The target is a WYL domain-containing protein from Brevibacillus, possibly just one of its domains. The site lies mostly on β-strands and neighbouring loops and is rich in arginine and lysine.

Target sequence: MQRDLQRFFVRNQLVEIIYMDQNGQISKRMIRLLAITGDTVKAYCFTRKAKRHFVIDRILAAVPATQDQSSAAM

The starting binder is an antibody Fv: VH: EVKLVESGGGLVQPGGSLKLSCAASGITLGKYFMSWVRQTPEKRLEWVAYIGLSGSDKYYPDTVKGRFTISRDNAKNSLYLQMSSLRSEDTAMYYCARIDPEGPSDSGSDVWGAGTTVTVSS VL: DIQMTQSPSSLSASLGGKVTITCKASQDVGNNLAWYQHKPGKGPRLLIQYVSDLAPDIPSRFTGSGSGRDYSFSISNLEPEDIAIYYCLQDDDLFTFGGGTQLEIK

Folding the sequences together gives this model.
Amino acid sequence: MQRDLQRFFVRNQLVEIIYMDQNGQISKRMIRLLAITGDTVKAYCFTRKAKRHFVIDRILAAVPATQDQSSAAM
Amino acid sequence: EVKLVESGGGLVQPGGSLKLSCAASGITLGKYFMSWVRQTPEKRLEWVAYIGLSGSDKYYPDTVKGRFTISRDNAKNSLYLQMSSLRSEDTAMYYCARIDPEGPSDSGSDVWGAGTTVTVSS
Amino acid sequence: DIQMTQSPSSLSASLGGKVTITCKASQDVGNNLAWYQHKPGKGPRLLIQYVSDLAPDIPSRFTGSGSGRDYSFSISNLEPEDIAIYYCLQDDDLFTFGGGTQLEIK
């Protein structure tokens, strides 16, 4: 997981994640990675329209977003 | 029942050192980001430290950077704030707080202690 | 450094009335804006997160709005238990509280 996120961050790719919150609830989020630090990532969450931290161990899956969204992020 | 209990506050001279502790019950601290926040005598709230889950990621405002160190012991379910080179402006009520990392279905909920008083007096 | 200018510093209002508190950020903080209540002898209590989202168990008479740099918080149908200090918080870049608003009820 951390290596995938580092690769996406270096490539400036938007990321879709499957995230499990502390209550065990699962959701899909689109994010722009801003920093990767220790056990977390700081990202802009498009669902919340806010910057927040995501716990890397709670990211169940991560894939690059669509090509159009990646081009727009550049 | 979730509780955070701060301890270790007291009266200290300028330039002195003090270590605050926060003991948690009803919650596993290792699952959460943790913070120290202080309320000054003027009733301003100021963030003073922030720590990630493993304890490797630590953040401070410039006002305390180099003087304060946040740490955690997840096995003891405890959070700490080591304060050194204390100044009169560090006089405050110090709170430990669980920052609830936002989940997709949740607005999140903070948990705060009742605080411990630090008085820095010449 | 993001600065949060909170107004007014103190408020007095009648039971059952409505009050509004404002915060102005020195830069756009988006939805990284929360409101806290602080009473003597207790830790601060989260009321509103993401500008307008009520925290669990917070009554709907508390409301929040705003965007960009300008944010508002209102309490309707004021109750005696609402006597407290209220703070905004930005968490877009680190953490900055507003200067606080002391609410009194006549």

H: and L: mark its heavy and light chains, each numbered sequentially, and unprefixed residues belong to the target. All structures and binding effects here come from computation, not experiment. Each round alters the template, the best design so far.

What does H:L53P do in CDR-H2?

Result: It is predicted to strengthen binding and enters the template. Proline keeps leucine's packing on V55 but loses the backbone hydrogen bond to D39. Nearby, H:S56 now bonds to D39 and H:D57 to T40, so the rigid ring may settle the loop favorably. Farther off, H:P101 gains a backbone bond to R52, while L:D53 loses its salt bridge to R48.

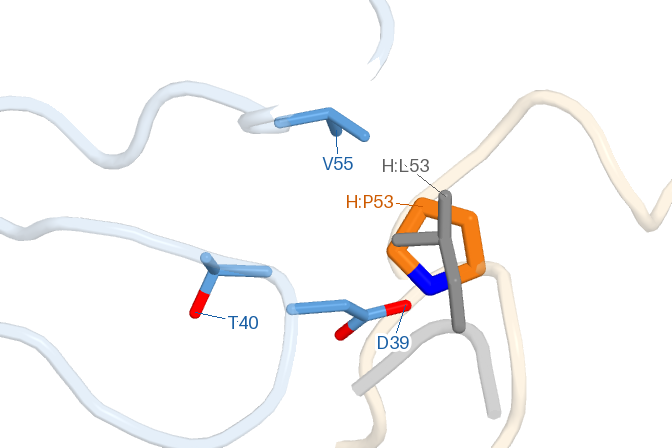
H:L53P beside D39, T40 and V55, with the old side chain gray, the new one orange and target residues blue. The close-ups each come from a single predicted structure, whose polar contacts are dashed; only those that persist from model to model count as bonds in the text.

How does H:Y32L fare in CDR-H1?

Result: Predicted binding hardly changes, and the template stays. Leucine packs on Q22 as tyrosine does, suggesting that this contact needs no aromatic ring.

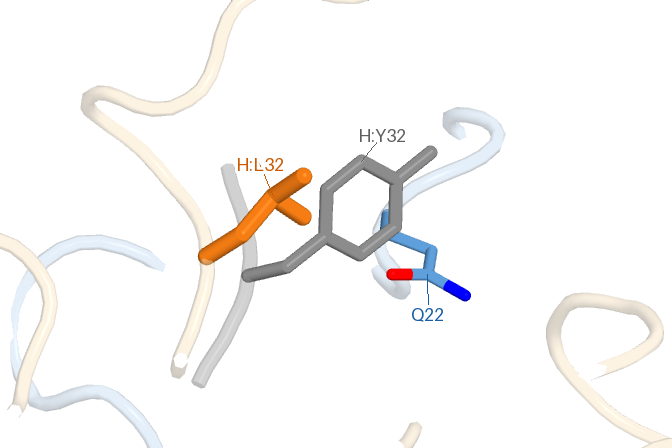
H:Y32L beside Q22.

What about H:S56N in CDR-H2?

Result: The modelled interface is about as good as before, so serine stays. Asparagine gives up the hydrogen bond to D39, while H:D57 gains one to T37, perhaps in compensation.

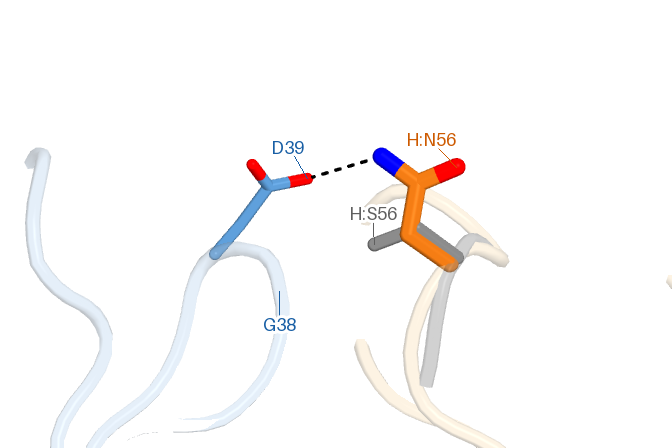
H:S56N with G38 and D39.

And if H:S56N is paired with H:Y59S?

Result: Predicted binding is again level, and neither is kept. Asparagine only grazes D39, and the short serine loses tyrosine's hydrogen bond to T37. H:D57 no longer sits close to the like-charged D39, which may offset the losses.

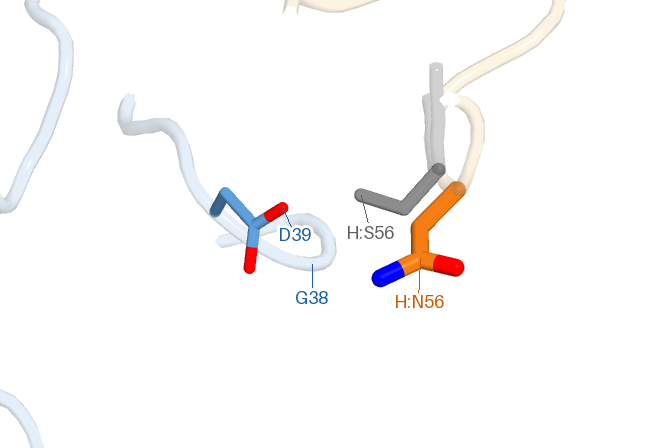
H:S56N from the paired substitution, with G38 and D39.

Turning to CDR-H3, what does H:S105T do?

Result: It leaves predicted binding much the same and is set aside. Threonine, despite its hydroxyl, loses serine's hydrogen bond to Q25. The salt bridge from L:D53 to R48 returns, possibly balancing this.

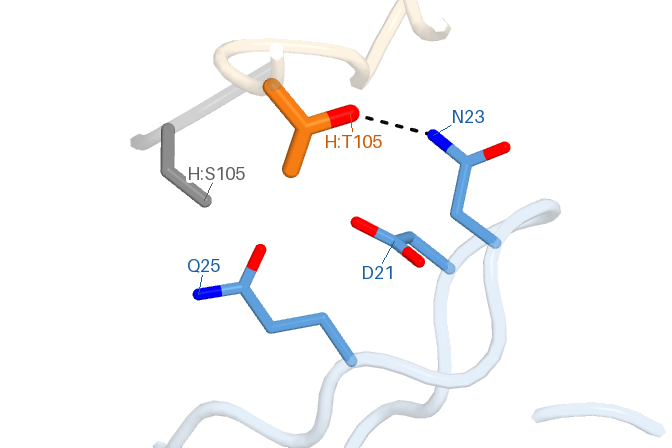
H:S105T with D21, N23 and Q25.

What happens next door with H:P104L?

Result: No real change in binding is predicted, and proline remains. It only brushes S27, R29 and R48 in this template, so there seems little to lose when leucine makes no lasting contact.

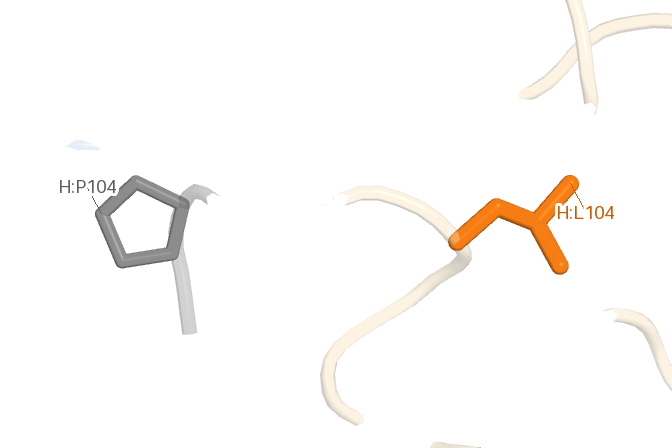
H:P104L, with the old binder laid onto the new pose and no target residue near enough to draw.

How does H:D100Y affect this loop?

Result: The modelled interface holds steady, as does the template. Aspartate's hydrogen bond to Q22 gives way to tyrosine packing on R52, as aromatic rings often do with arginine. H:E102 loses its salt bridge to R58, so gains and losses may cancel.

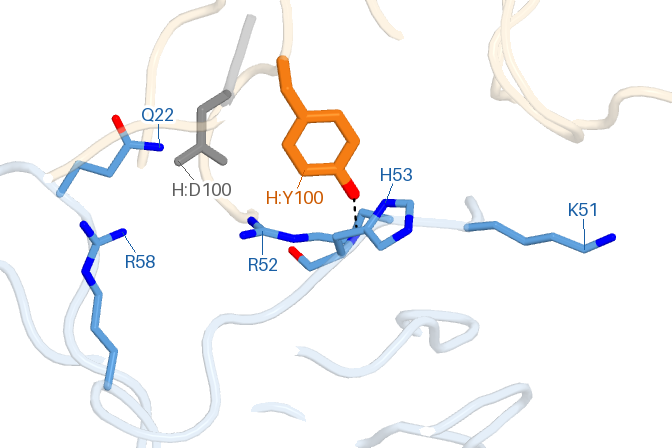
H:D100Y among Q22, K51, R52, H53 and R58.

What about H:P104K?

Result: This design is predicted to bind more weakly and is dropped. Lysine makes only glancing contact with R48. Since leucine is tolerated here, the likely problem is a positive charge near the target's arginines.

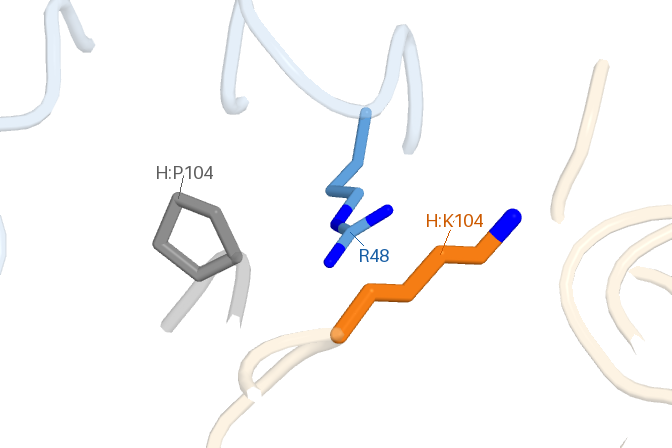
H:P104K near R48, with the old binder laid onto the new pose.

What do H:E102D and H:P104G do together?

Result: Predicted binding stays about level, and neither is adopted. Glutamate bonds to Y19 and forms a salt bridge with R58, whereas the shorter aspartate pairs with R29 and R52 and sits near the like-charged D21. Glycine makes no stable contact. This basic surface seems to offer an acid alternative partners.

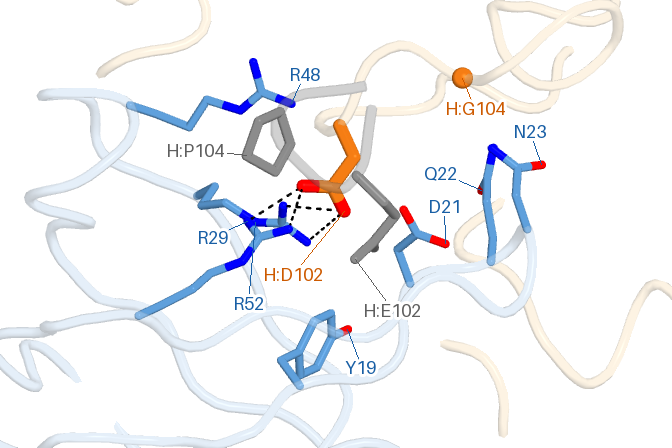
H:E102D and H:P104G with Y19, D21, Q22, N23, R29, R48 and R52.

What follows from H:E102K with L:N32D in CDR-L1?

Result: The modelled interface deteriorates, and the pair is discarded. Lysine loses the Y19 and R58 contacts and merely skims K51 and H53. L:D32 keeps asparagine's packing on A50 and bond to the K51 backbone, but stops packing on K51. Charge reversal at H:102 is a plausible cause, though neither substitution is tested alone.

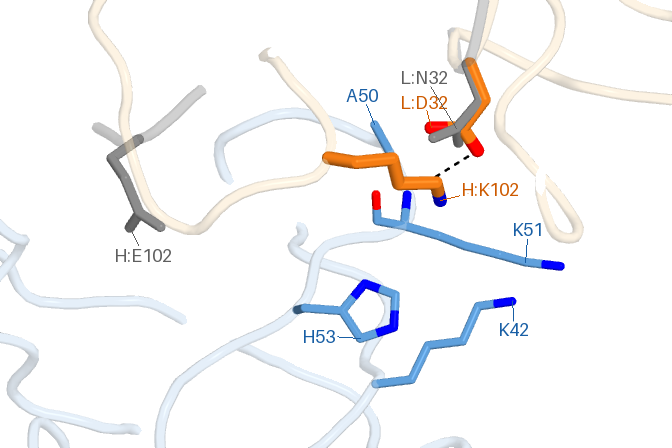
H:E102K and L:N32D with K42, A50, K51 and H53, the old binder laid onto the new pose.

How does H:P101Y fare in CDR-H3?

Result: The design is predicted to bind more tightly and becomes the template. Proline's backbone bond to R52 is replaced by a backbone-to-backbone hydrogen bond with H53. H:D100 and H:G103 gain backbone bonds to R52, and H:D100 adds a salt bridge to it. Proline lacks an amide hydrogen and restricts the chain, so removing it probably lets the loop pair with this strand.

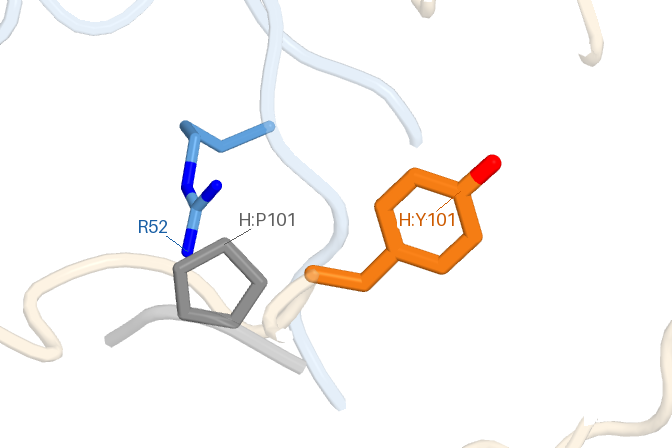
H:P101Y beside R52, with the old binder laid onto the new pose.

On this template, what does H:P104W do?

Result: It is predicted to weaken binding, so proline stays. H:P104 now packs on Y19, R29 and F54, with a backbone bond to R29, whereas tryptophan scarcely reaches R48. The backbone pairing of H:Y101 and H:G103 with H53 also goes, suggesting that the bulky ring displaces the loop.

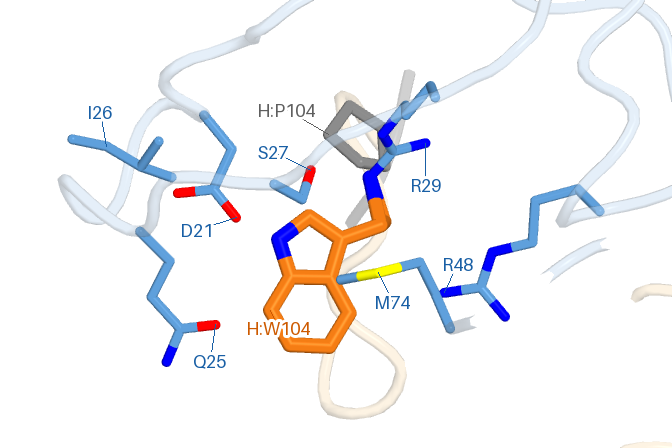
H:P104W with D21, Q25, I26, S27, R29, R48 and M74.

What about H:S105P with L:Y50F in CDR-L2?

Result: Weaker binding is predicted, and both are left behind. Proline loses serine's backbone bond to R48, and H:E102 and H:G103 lose backbone bonds to R52 and H53. Phenylalanine still packs on R48, A50 and R52, but lacks the hydroxyl to bond with R52. Either substitution could be responsible.

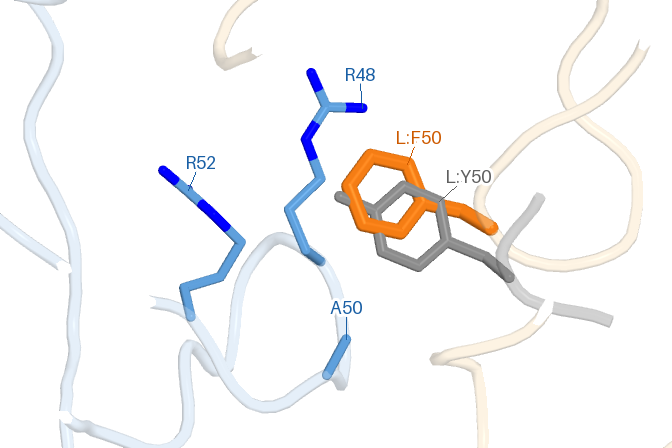
L:Y50F against R48, A50 and R52.

Back in CDR-H2, what do H:S56G and H:D57E do?

Result: The modelled interface deteriorates, leaving the template unchanged. Glycine loses serine's hydrogen bond to D39. Glutamate keeps the bond to T40 but trades aspartate's G38 contacts for T37, and H:Y59 loses its own T37 bond. Flexibility and added length may both unsettle the loop.

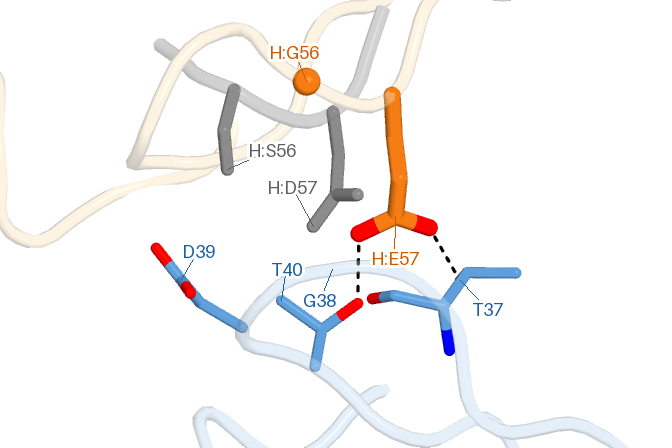
H:D57E and H:S56G with T37, G38, D39 and T40.

How does H:D57T fare together with H:Y101L?

Result: The pair is predicted to strengthen binding, and both join the template. Aspartate sits near the like-charged D39, whereas neutral threonine bonds to it, as well as to T40 and the T37 backbone. Leucine keeps the backbone pairing with H53, which evidently needs no tyrosine ring. H:Y50 also gains packing and a hydrogen bond with H53. Relief of repulsion is a reasonable explanation, but the credit cannot be divided.

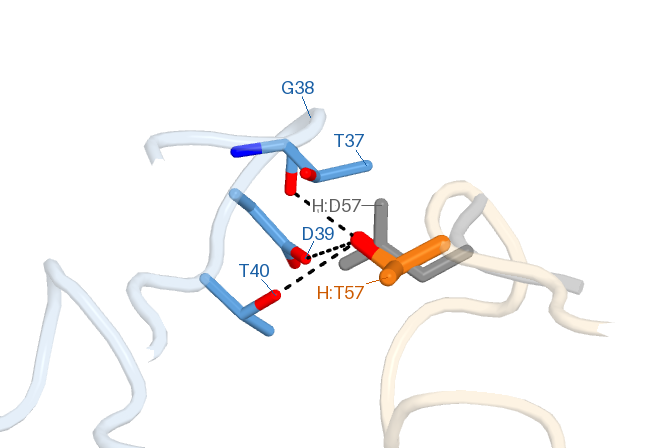
H:D57T with T37, G38, D39 and T40.

What does H:Y50S do in CDR-H2?

Result: This design is predicted to bind far more weakly, and tyrosine stays. Serine loses both the packing and the hydrogen bond with H53, and H:G103 loses its backbone bond to R52. A hydroxyl apparently cannot do the job without the ring's reach and surface.

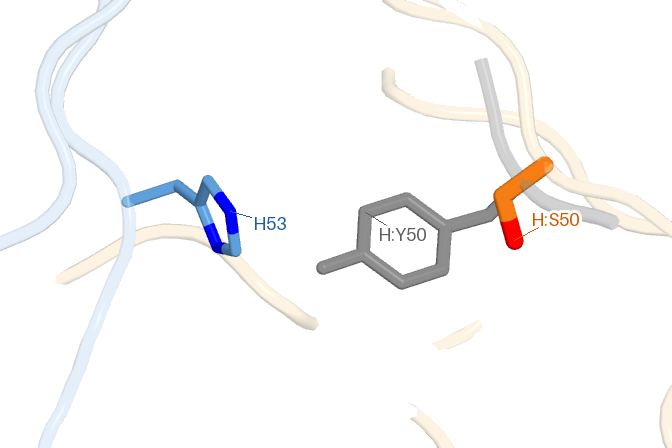
H:Y50S near H53.

And H:Y32N with H:Y50H?

Result: The pair is predicted to weaken binding and is not kept. Asparagine retains little of tyrosine's packing on Q22, and histidine, though aromatic, makes no steady contact with H53. The bonds from H:T57 to T40 and H:Y59 to T37 also go. The serine result points toward H:50, but H:32 may contribute.

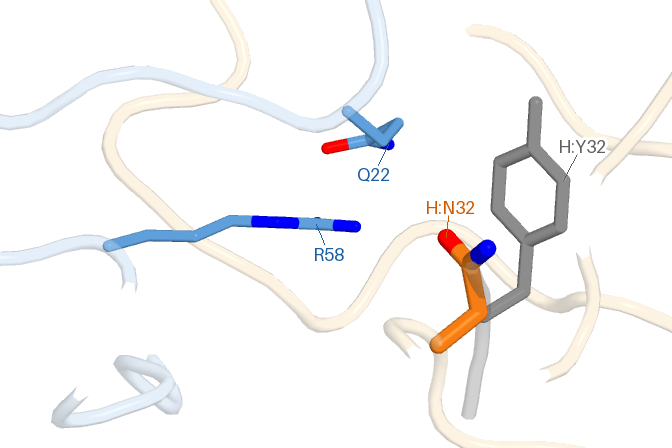
H:Y32N with Q22 and R58.

The best design overall comes from round 15 and differs from the start by H:L53P, H:D57T and H:P101L. It is predicted to bind far more tightly than the start, with a confidently modelled interface.

Its sequence: VH: EVKLVESGGGLVQPGGSLKLSCAASGITLGKYFMSWVRQTPEKRLEWVAYIGPSGSTKYYPDTVKGRFTISRDNAKNSLYLQMSSLRSEDTAMYYCARIDLEGPSDSGSDVWGAGTTVTVSS VL: DIQMTQSPSSLSASLGGKVTITCKASQDVGNNLAWYQHKPGKGPRLLIQYVSDLAPDIPSRFTGSGSGRDYSFSISNLEPEDIAIYYCLQDDDLFTFGGGTQLEIK

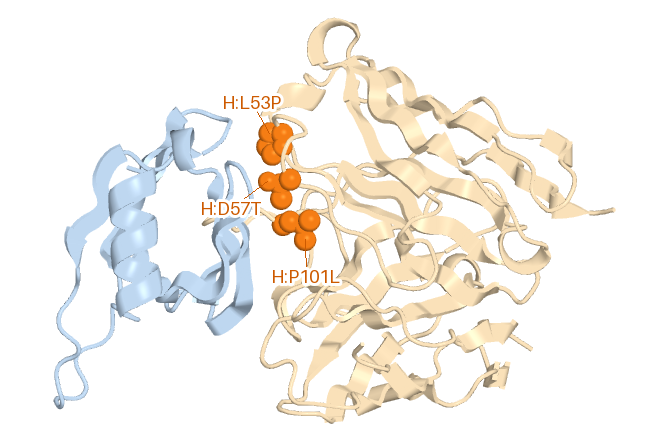
The final complex, with the target pale blue, the binder pale orange and side chains that differ from the start as orange spheres.

So what does this target want? The predictions favor a CDR-H3 whose backbone pairs with R52 and H53, with leucine or tyrosine rather than proline at H:101. Once the loop is seated, proline suits H:104, against Y19, R29 and F54. Acids at H:100, H:102 and H:106 meet the surrounding arginines.

In CDR-H2, the predictions favor tyrosine at H:50 against H53, proline at H:53 against V55, and small, neutral hydroxyl side chains at H:54, H:56 and H:57 around D39. The light chain, unchanged from the start, covers R48 to R52 with L:N31, L:N32 and L:Y50, while L:D53 and L:D92 supply salt bridges.

The clearest thing to avoid is shrinking H:Y50, followed by lysine or tryptophan at H:104. Lysine at H:102, proline at H:105 and glycine at H:56 are also suspect, as are their partners L:N32D, L:Y50F and H:D57E, though the evidence comes only from paired substitutions.